The target is an Nmd3 N-terminal domain-containing protein from Planctomycetota.

Target sequence: MKKASRFNKHTRGQLSNENDPYLPPKGKGLPSVSLCKDCTAVYQNKKWFLDPKLYEKKKAMKTVNWVTCPACKKIKENVPGGIVKLKGDFLKEHKQEIMNLIRHEDERSKTYNPLKRIMKIQEKNNEIEIHTTTGTLAQRIGSILFKAYDGEVEYKKHENMKFIRVEWRR

Starting minibinder: QEEEEEEEREREKRRELRMLFMEFIETELELEEEYERRIFAAARQGGSEEELEELEEEYKKKLKKNLKKFRRKLKRKIRRIRRQ

Predicted complex (target, then binder):
């Protein structure tokens, strides 16, 4: 059974600009400091973070470099890094509880990495499909659902699409 | 009855491998979150590029260790399954 090593490659790839065309090439960065035009993300020392107070402070300085952050670009272009599908009878009976847990994780993830966001949530035929800007957020959603409710979780990498598909069923 | 027992044994083997992989994924996610917490804190306080690079290097080392650990556990599990 070799599935585990393929998923290892997916996880490792998320840390490298090589696998995400929306991030700057290795060794290159935006001018310090840059602000996102579309959200409150701040770029400093080659990293993005959320700090609304710092954002407003820097915005007033008039010499700020304005850009669209990688997450906002993905959202505008509708290009997800991950897709999570939720299925099953347990889902139908516990939908509100499950969605609250997922929304809470989305808020938690943003506090540490503003580039991780849920892009959209679609419901169809008692199934839920969630699009995320990063594959690791999709993996984390699968992980928290498995830890909270058990069930079955599956991870798949799409090589030609450079994104991760997660399915959780219960 | 023998067929039923073999099917259950096979399901149990699949469950064990799945749980091993989930442990690996969970550790990777924990390492990423810890790294992101530290990067966020350092960048927000105006930490130097050297400080941020050191954090990233430490994170990469931890990822390599976790991958090596997972590969060893996987080899042992596969060998045990083959003996059965």
């Amino acid at each position: 059974m070799k599935k585990a090593s393929r998923f290892n490659k997916h996880t490792r790839g998320q840390l490298s600009n090589e696998n995400d065309p929306y991030l700057p090439p290795k060794g290159k960065g935006l001018p310090s400091v840059s602000l996102c035009k579309d959200c409150t993300a701040v770029y400093q020392n080659k990293k993005w973070f959320l700090d609304p107070k710092l954002y407003e402070k820097k915005k007033a300085m008039k010499t700020v470099n304005w850009v669209t952050c990688p997450a906002c670009k993905k959202i505008k272009e509708n290009v997800p890094g991950g897709i999570v599908k939720l299925k099953g009878d347990f889902l139908k009976e516990h939908k509100q509880e499950i969605m609250n847990l997922i929304r809470h994780e989305d808020e938690r993830s943003k506090t540490y990495n503003p580039l991780k966001r849920i892009m959209k949530i679609q419901e169809k035929n008692n199934e839920i499909e969630i699009h995320t800007t990063t594959g690791t957020l999709a993996q984390r959603i699968g992980s928290i659902l498995f830890k909270a409710y058990d069930g079955e979780v599956e991870y798949k990498k799409h090589e030609n699409m450079k994104f991760i598909r997660v399915e959780w069923r219960r | 009855q023998e067929e039923e027992e073999e099917e259950e044994r096979e399901r149990e083997k699949r469950r064990e491998l799945r749980m091993l992989f989930m442990e690996f994924i969970e550790t990777e996610l924990e390492l990423e979150e810890e790294y992101e917490r530290r990067i966020f804190a350092a960048a927000r306080q105006g930490g130097s590029e050297e400080e941020l690079e050191e954090l990233e290097e430490e994170y990469k080392k931890k990822l390599k260790k976790n991958l090596k650990k997972f590969r060893r556990k996987l080899k042992r599990k596969i060998r045990r399954i083959r003996r059965q």

All structures and changes in binding described here are computed predictions, not measurements.

## Candidate 1: positions 21, 29 and 36

If the binder's first helix carries tyrosine in place of Phe21, alanine in place of Leu29 and asparagine in place of Glu36, it is predicted to bind far worse. Originally, Phe21 rests on the target's Tyr155, Leu29 lies against its Gln139 and Arg140, and Glu36 bonds to its Asn113 and Lys116. The candidate cannot be placed reliably. Lost bulk and lost charge are plausible causes, but neither is isolated. The starting design remains the incumbent.

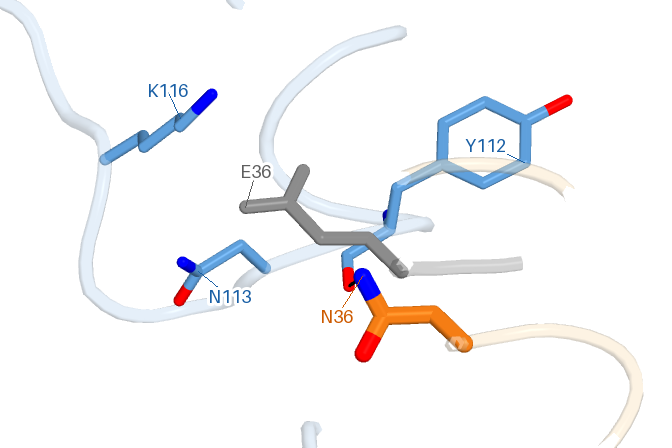
Asparagine in place of Glu36 beside the target's Tyr112, Asn113 and Lys116, with the old side chain gray, the new one orange and target residues blue. Dashes in these pictures mark polar contacts in a single prediction; the discussion ignores those that don't recur across predictions.

## Candidate 2: position 21

Binding is evaluated for histidine in place of Phe21, which is predicted to help. Both rings pack against the target's Tyr155, but the binder shifts. Its Leu17, Phe24 and Ile25 now reach the target's Phe7, Thr11 and Gln139, while some packing on Phe146, Tyr112 and Phe49 is lost. The smaller, more polar ring may let the helix settle more favorably. His21 is carried forward.

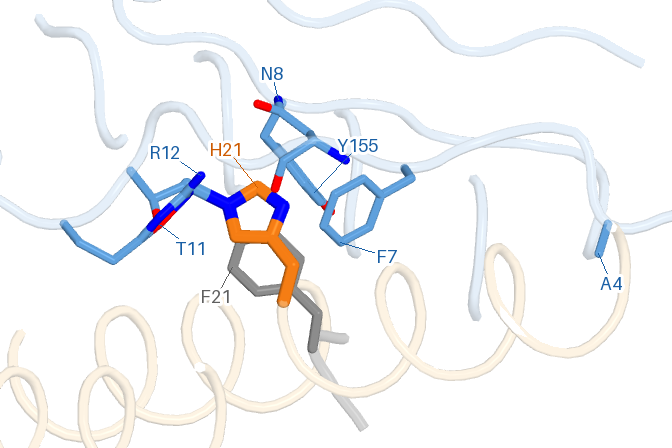
Histidine in place of Phe21, near the target's Phe7, Thr11 and Tyr155.

## Candidate 3: position 12

According to the structural model, phenylalanine in place of Glu12 leaves binding essentially unaffected. Neither side chain, early in the first helix, makes lasting contact with the target, so the ring presumably has nothing to bury itself against. The incumbent stays.

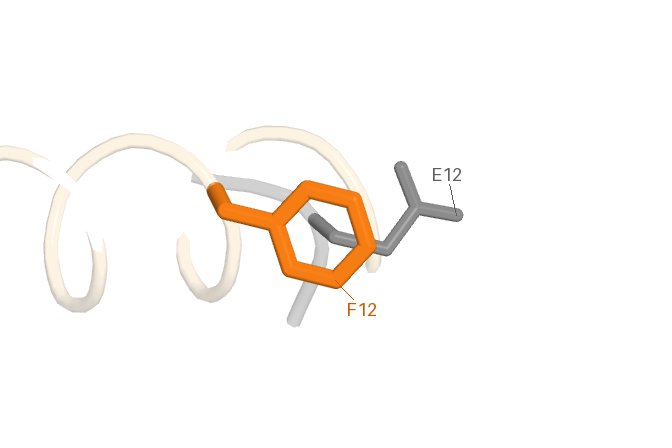
Phenylalanine in place of Glu12, with no target residue close enough to draw.

## Candidate 4: positions 14 and 39

One would expect the variant with phenylalanine in place of Arg14 and aspartate in place of Ile39 to bind much more weakly than the incumbent. Position 14 stays clear of the target. Position 39 trades packing on the target's Phe49 for a salt bridge with Lys47, and the binder moves, losing its Phe7 and Thr11 contacts. A charge may be a poor exchange for hydrophobic packing here, although Phe14 could also contribute. Neither is kept.

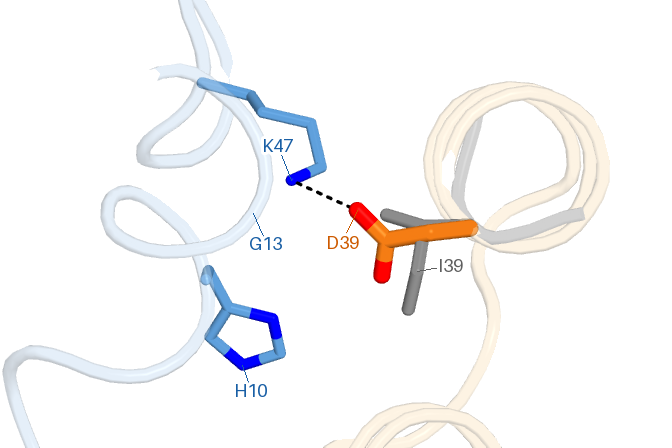
Aspartate in place of Ile39 near the target's His10, Gly13 and Lys47, with the old binder laid onto the new pose.

## Candidate 5: positions 43 and 70

If glutamine is put in place of Ala43 and tyrosine in place of Phe70, the binder is predicted to bind better. Ala43, late in the first helix, only packs on the target's Phe49; glutamine keeps that contact and extends its amide to hydrogen-bond with Gln44 and Asn45. On the second helix, Phe70 grazes the target's Thr11, whereas Tyr70 has no stable partner. The contacts point to Gln43, without separating the two substitutions. Both join the incumbent.

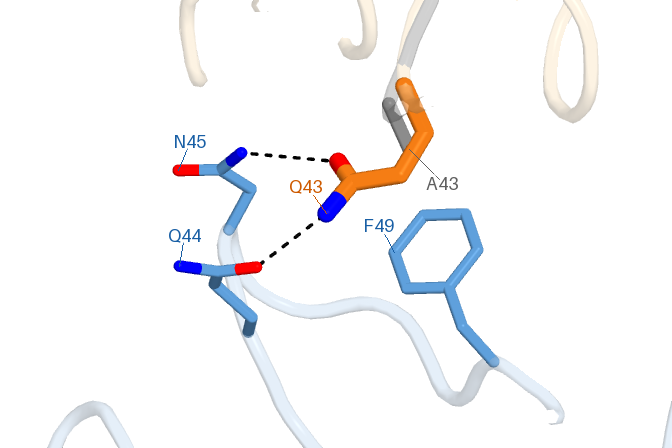
Glutamine in place of Ala43, beside the target's Gln44, Asn45 and Phe49.

## Candidate 6: positions 26, 37 and 59

Binding is evaluated for isoleucine in place of Glu26, glutamate in place of Arg37 and phenylalanine in place of Tyr59, which together are predicted to hurt greatly. Ile26 cannot reproduce the hydrogen bond to the target's Ser143 or the salt bridge to Lys147. Glu37 removes a like-charge encounter with the target's Arg108 but loses a hydrogen bond to Tyr112, and position 59 loses a faint touch on Asn17. The pose shifts, perhaps because several polar contacts go at once. The incumbent stands.

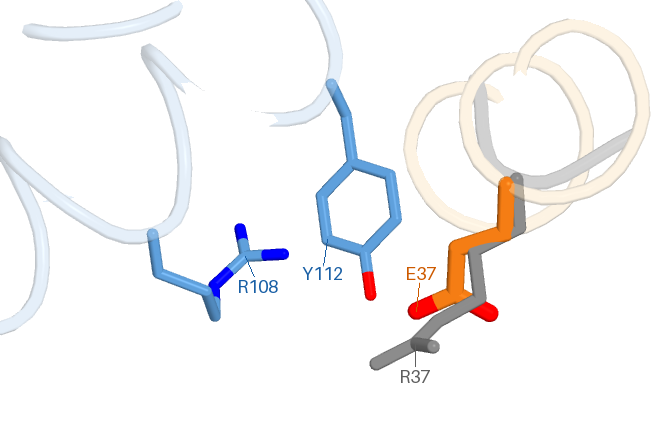
Glutamate in place of Arg37, near the target's Arg108 and Tyr112.

## Candidate 7: position 48

In the model, threonine in place of Ser48 leaves binding about the same. Either residue, in the loop between the helices, only brushes the target's Asn45, so the extra methyl group probably adds little. The substitution is not adopted here.

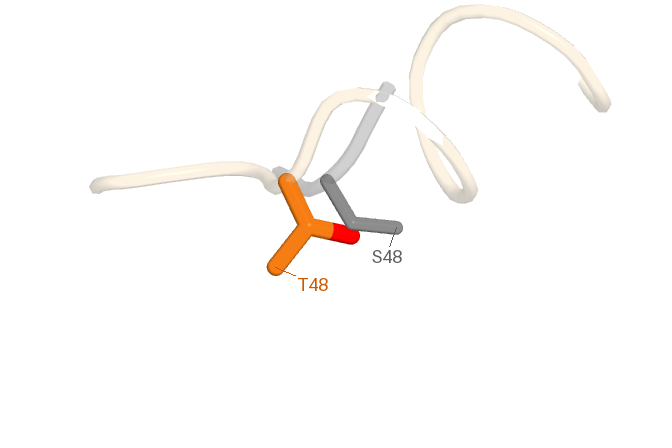
Threonine in place of Ser48, with no target residue near enough to show.

## Candidate 8: position 26

One would expect the variant with histidine in place of Glu26 to bind about as tightly as the incumbent. The bonds to the target's Ser143 and Lys147 give way to packing on Ser143, Phe146 and Tyr155, plus a hydrogen bond to Tyr155. A polar ring suits this aromatic patch, and the gains seem to balance the losses. The incumbent is unchanged.

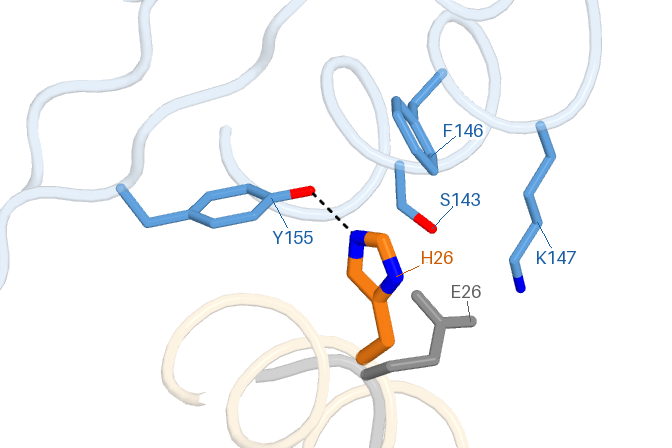
Histidine in place of Glu26, among the target's Ser143, Phe146, Lys147 and Tyr155.

## Candidate 9: positions 32 and 56

If aspartate is put in place of Glu32 and tyrosine in place of Glu56, predicted binding becomes far worse. Glu32 bridges the target's Lys116 and Arg140 and hydrogen-bonds to Thr136; aspartate, one carbon shorter, keeps only the Lys116 bridge and some packing. Tyr56, on the second helix, abandons a salt bridge with the target's Lys47 for contacts with Asp20, and the binder shifts. Either lost charge pair could matter, and both glutamates stay.

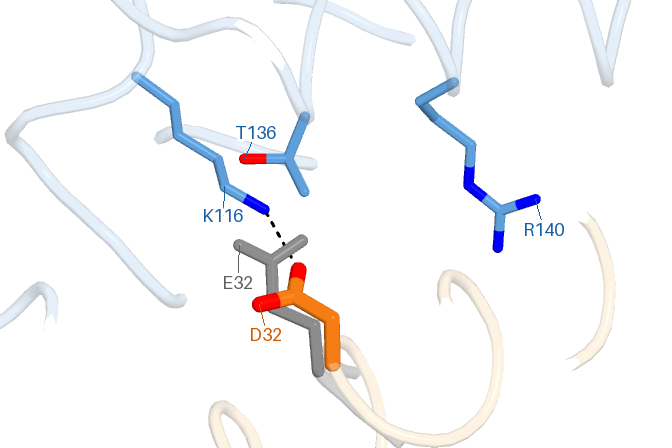
Aspartate in place of Glu32, beside the target's Lys116, Thr136 and Arg140.

## Candidate 10: position 71

Binding is evaluated for glutamate in place of Arg71, which is predicted to neither help nor hurt. The arginine, on the second helix, has no consistent partner, and the glutamate just skims the target's Gly13. Reversing a charge appears to matter little when neither form makes an ion pair. Arg71 remains.

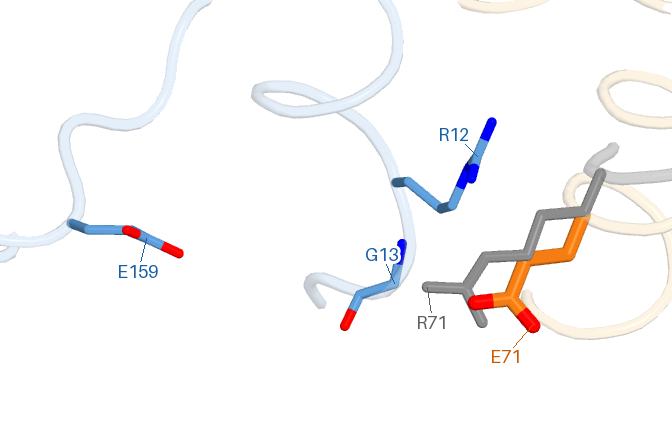
Glutamate in place of Arg71, near the target's Arg12, Gly13 and Glu159.

## Candidate 11: positions 28, 35 and 40

According to the model, phenylalanine in place of Glu28, asparagine in place of Tyr35 and lysine in place of Phe40 sharply decrease binding. The binder adopts a different pose. Position 28 leaves the edge of the target's Leu15 and Gln139 for Phe163 and Arg165, position 35 loses its light touch on Lys47, and position 40 leaves Tyr112. These new contacts may reflect the displacement more than explain it. The incumbent is retained.

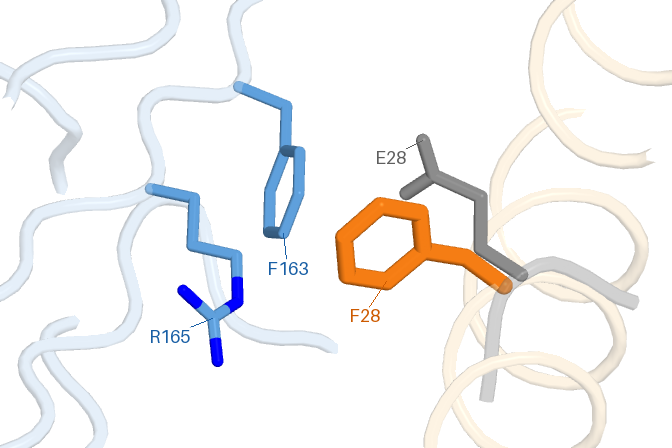
Phenylalanine in place of Glu28 near the target's Phe163 and Arg165, with the old binder overlaid on the new pose.

## Candidate 12: positions 23, 52 and 71

With alanine in place of Glu23, valine in place of Leu52 and glutamate in place of Arg71, one would expect binding about as tight as the incumbent's. Positions 23 and 71 make no firm contact. The shorter Val52 still packs on the target's Asn45 but no longer on Phe49. As the pose shifts, gains such as a salt bridge from the binder's Glu28 to the target's Arg12 may offset the losses. Nothing is carried forward.

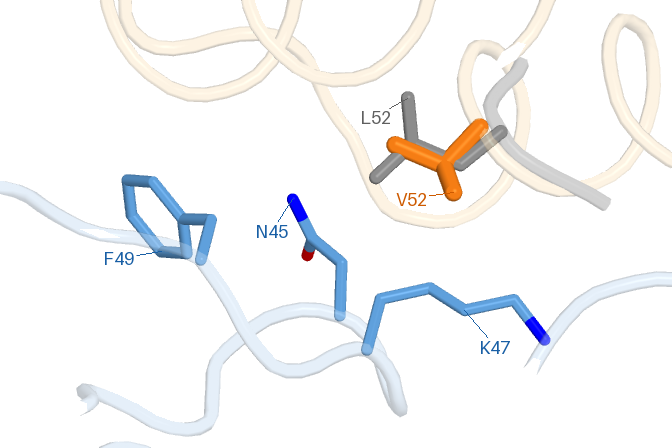
Valine in place of Leu52, near the target's Asn45, Lys47 and Phe49.

## Candidate 13: positions 37, 40 and 56

If the binder has methionine in place of Arg37, serine in place of Phe40 and aspartate in place of Glu56, it is predicted to bind about equally well. Met37 still packs on the target's Tyr112, shedding both the hydrogen bond and the like-charge encounter with Arg108. Ser40 hardly reaches Tyr112, suggesting that a ring is dispensable there. Asp56 preserves the salt bridge to the target's Lys47. The incumbent stays.

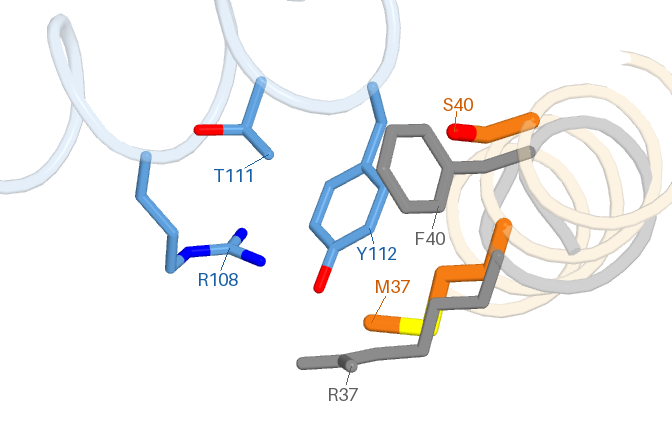
Methionine in place of Arg37 and serine in place of Phe40, near the target's Arg108, Thr111 and Tyr112.

## Candidate 14: positions 33, 40 and 43

Binding is evaluated for aspartate in place of Glu33, histidine in place of Phe40 and asparagine in place of Gln43, with little predicted effect. Asp33 keeps the salt bridge to the target's Arg108 but not Arg140, and His40 still packs on Tyr112. Asn43 retains the target's Phe49 but loses the hydrogen bonds to Gln44 and Asn45. The contacts do not explain why these losses cost so little, which cautions against crediting those bonds for candidate 5. None is adopted.

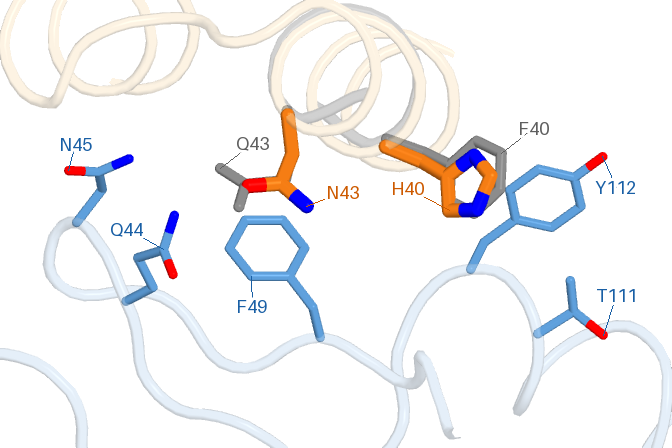
Asparagine in place of Gln43 and histidine in place of Phe40, with the target's Gln44, Asn45, Phe49 and Tyr112.

## Candidate 15: positions 22, 26 and 48

According to the model, asparagine in place of Met22, histidine in place of Glu26 and threonine in place of Ser48 increase binding. Met22 packs on the target's Phe146, Val153 and Tyr155; Asn22 keeps Tyr155 and hydrogen-bonds to the backbone of Val153, in a strand. His26 again meets Phe146 and Tyr155, Thr48 stays peripheral, and the binder's Arg18 gains a salt bridge to the target's Glu152.

His26 and Thr48 are each neutral alone, which suggests a role for Asn22, possibly with His26 covering the Phe146 surface that methionine vacates. Asn22 is not tested alone. All three enter the incumbent.

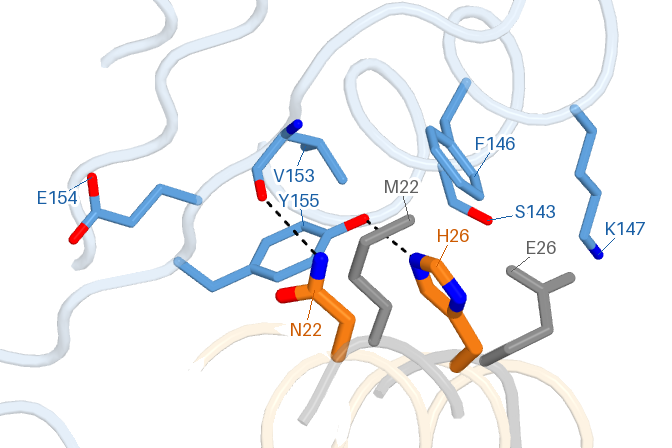
Histidine in place of Glu26 and asparagine in place of Met22, beside the target's Ser143, Phe146, Val153 and Tyr155.

## Candidate 16: positions 40, 70 and 78

One would expect the variant with lysine in place of Phe40, glutamate in place of Tyr70 and valine in place of Ile78 to bind much more weakly. In the incumbent, Phe40 packs on the target's Tyr112, Tyr70 now hydrogen-bonds to the Thr11 backbone and covers Gly13, and Ile78 meets Phe7. No dependable pose emerges for the candidate. Since serine and histidine are tolerated at position 40, lysine's charge near a basic surface is one suspect, as is lost second-helix packing. The incumbent holds.

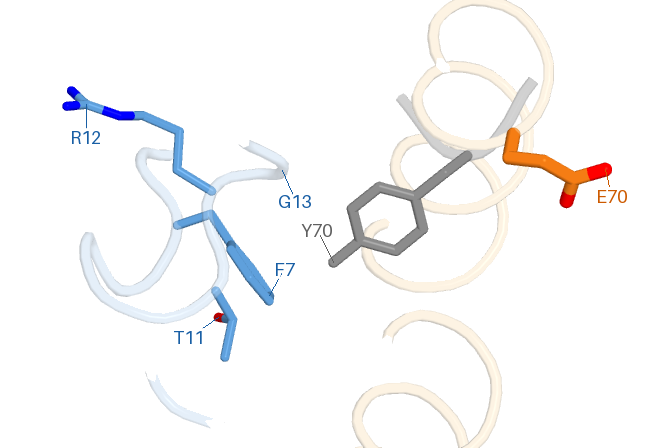
Glutamate in place of Tyr70 near the target's Phe7, Thr11 and Gly13, with the variant laid onto the earlier pose.

## Candidate 17: positions 28, 29 and 49

If lysine is put in place of Glu28, arginine in place of Leu29 and aspartate in place of Glu49, the binder is predicted to bind far worse. In the incumbent, Glu28 hydrogen-bonds to the target's Ser16, Leu29 packs among Thr136, Gln139 and Arg140, and Glu49 pairs with Lys46. The candidate's placement is too uncertain to give new contacts. Two added positive charges near the target's Arg140 are a plausible cause, though not an isolated one. The incumbent remains.

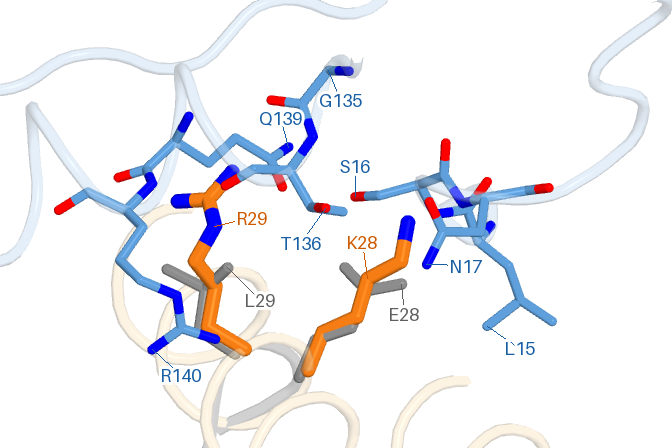
Arginine in place of Leu29 and lysine in place of Glu28 near the target's Ser16, Thr136, Gln139 and Arg140, with the variant overlaid on the earlier pose.

## What the predictions favor

The best design is candidate 15, predicted to bind far better than the start, with a confidently modelled interface. It carries His21, Asn22, His26, Gln43, Thr48 and Tyr70.

Final sequence: QEEEEEEEREREKRRELRMLHNEFIHTELELEEEYERRIFAAQRQGGTEEELEELEEEYKKKLKKNLKKYRRKLKRKIRRIRRQ

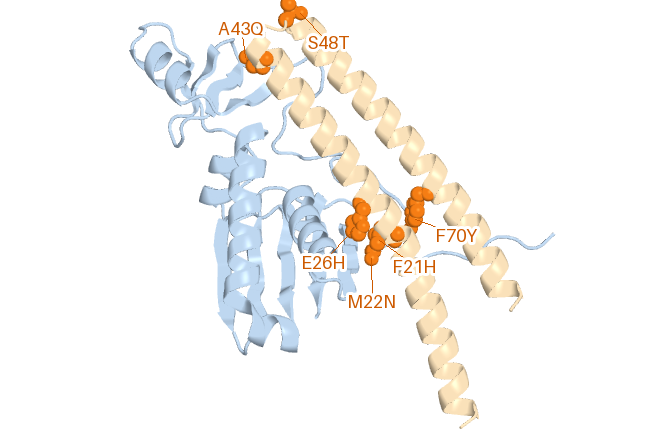
The final complex, with the target pale blue, the binder pale orange and side chains that differ from the start as orange spheres.

The first helix carries most of the interface. Around the target's Tyr155, the predictions favor polar side chains that can also pack: histidine at binder position 21, the only improvement isolated by a single substitution, and asparagine at 22 together with histidine at 26. The middle of the helix pairs a hydrophobic Leu29 with acids at 32, 33 and 36, facing the target's Arg108, Lys116 and Arg140. Glutamate's reach seems useful at 32, while 33 tolerates aspartate.

Near the target's Lys47 and Phe49, the favored arrangement is hydrophobic at binder positions 39 and 52, an amide at 43 and an acid at 56. Tyr70 and Ile78 add packing on the target's N-terminal loop, while positions 12, 23, 48 and 71 tolerate the changes tried.

The predictions discourage positive charge at 28, 29 or 40, shrinking Leu29, a charge at 39, and removing the acids at 36 or 56. Each warning comes from combined substitutions, so it marks a risk rather than an established cause.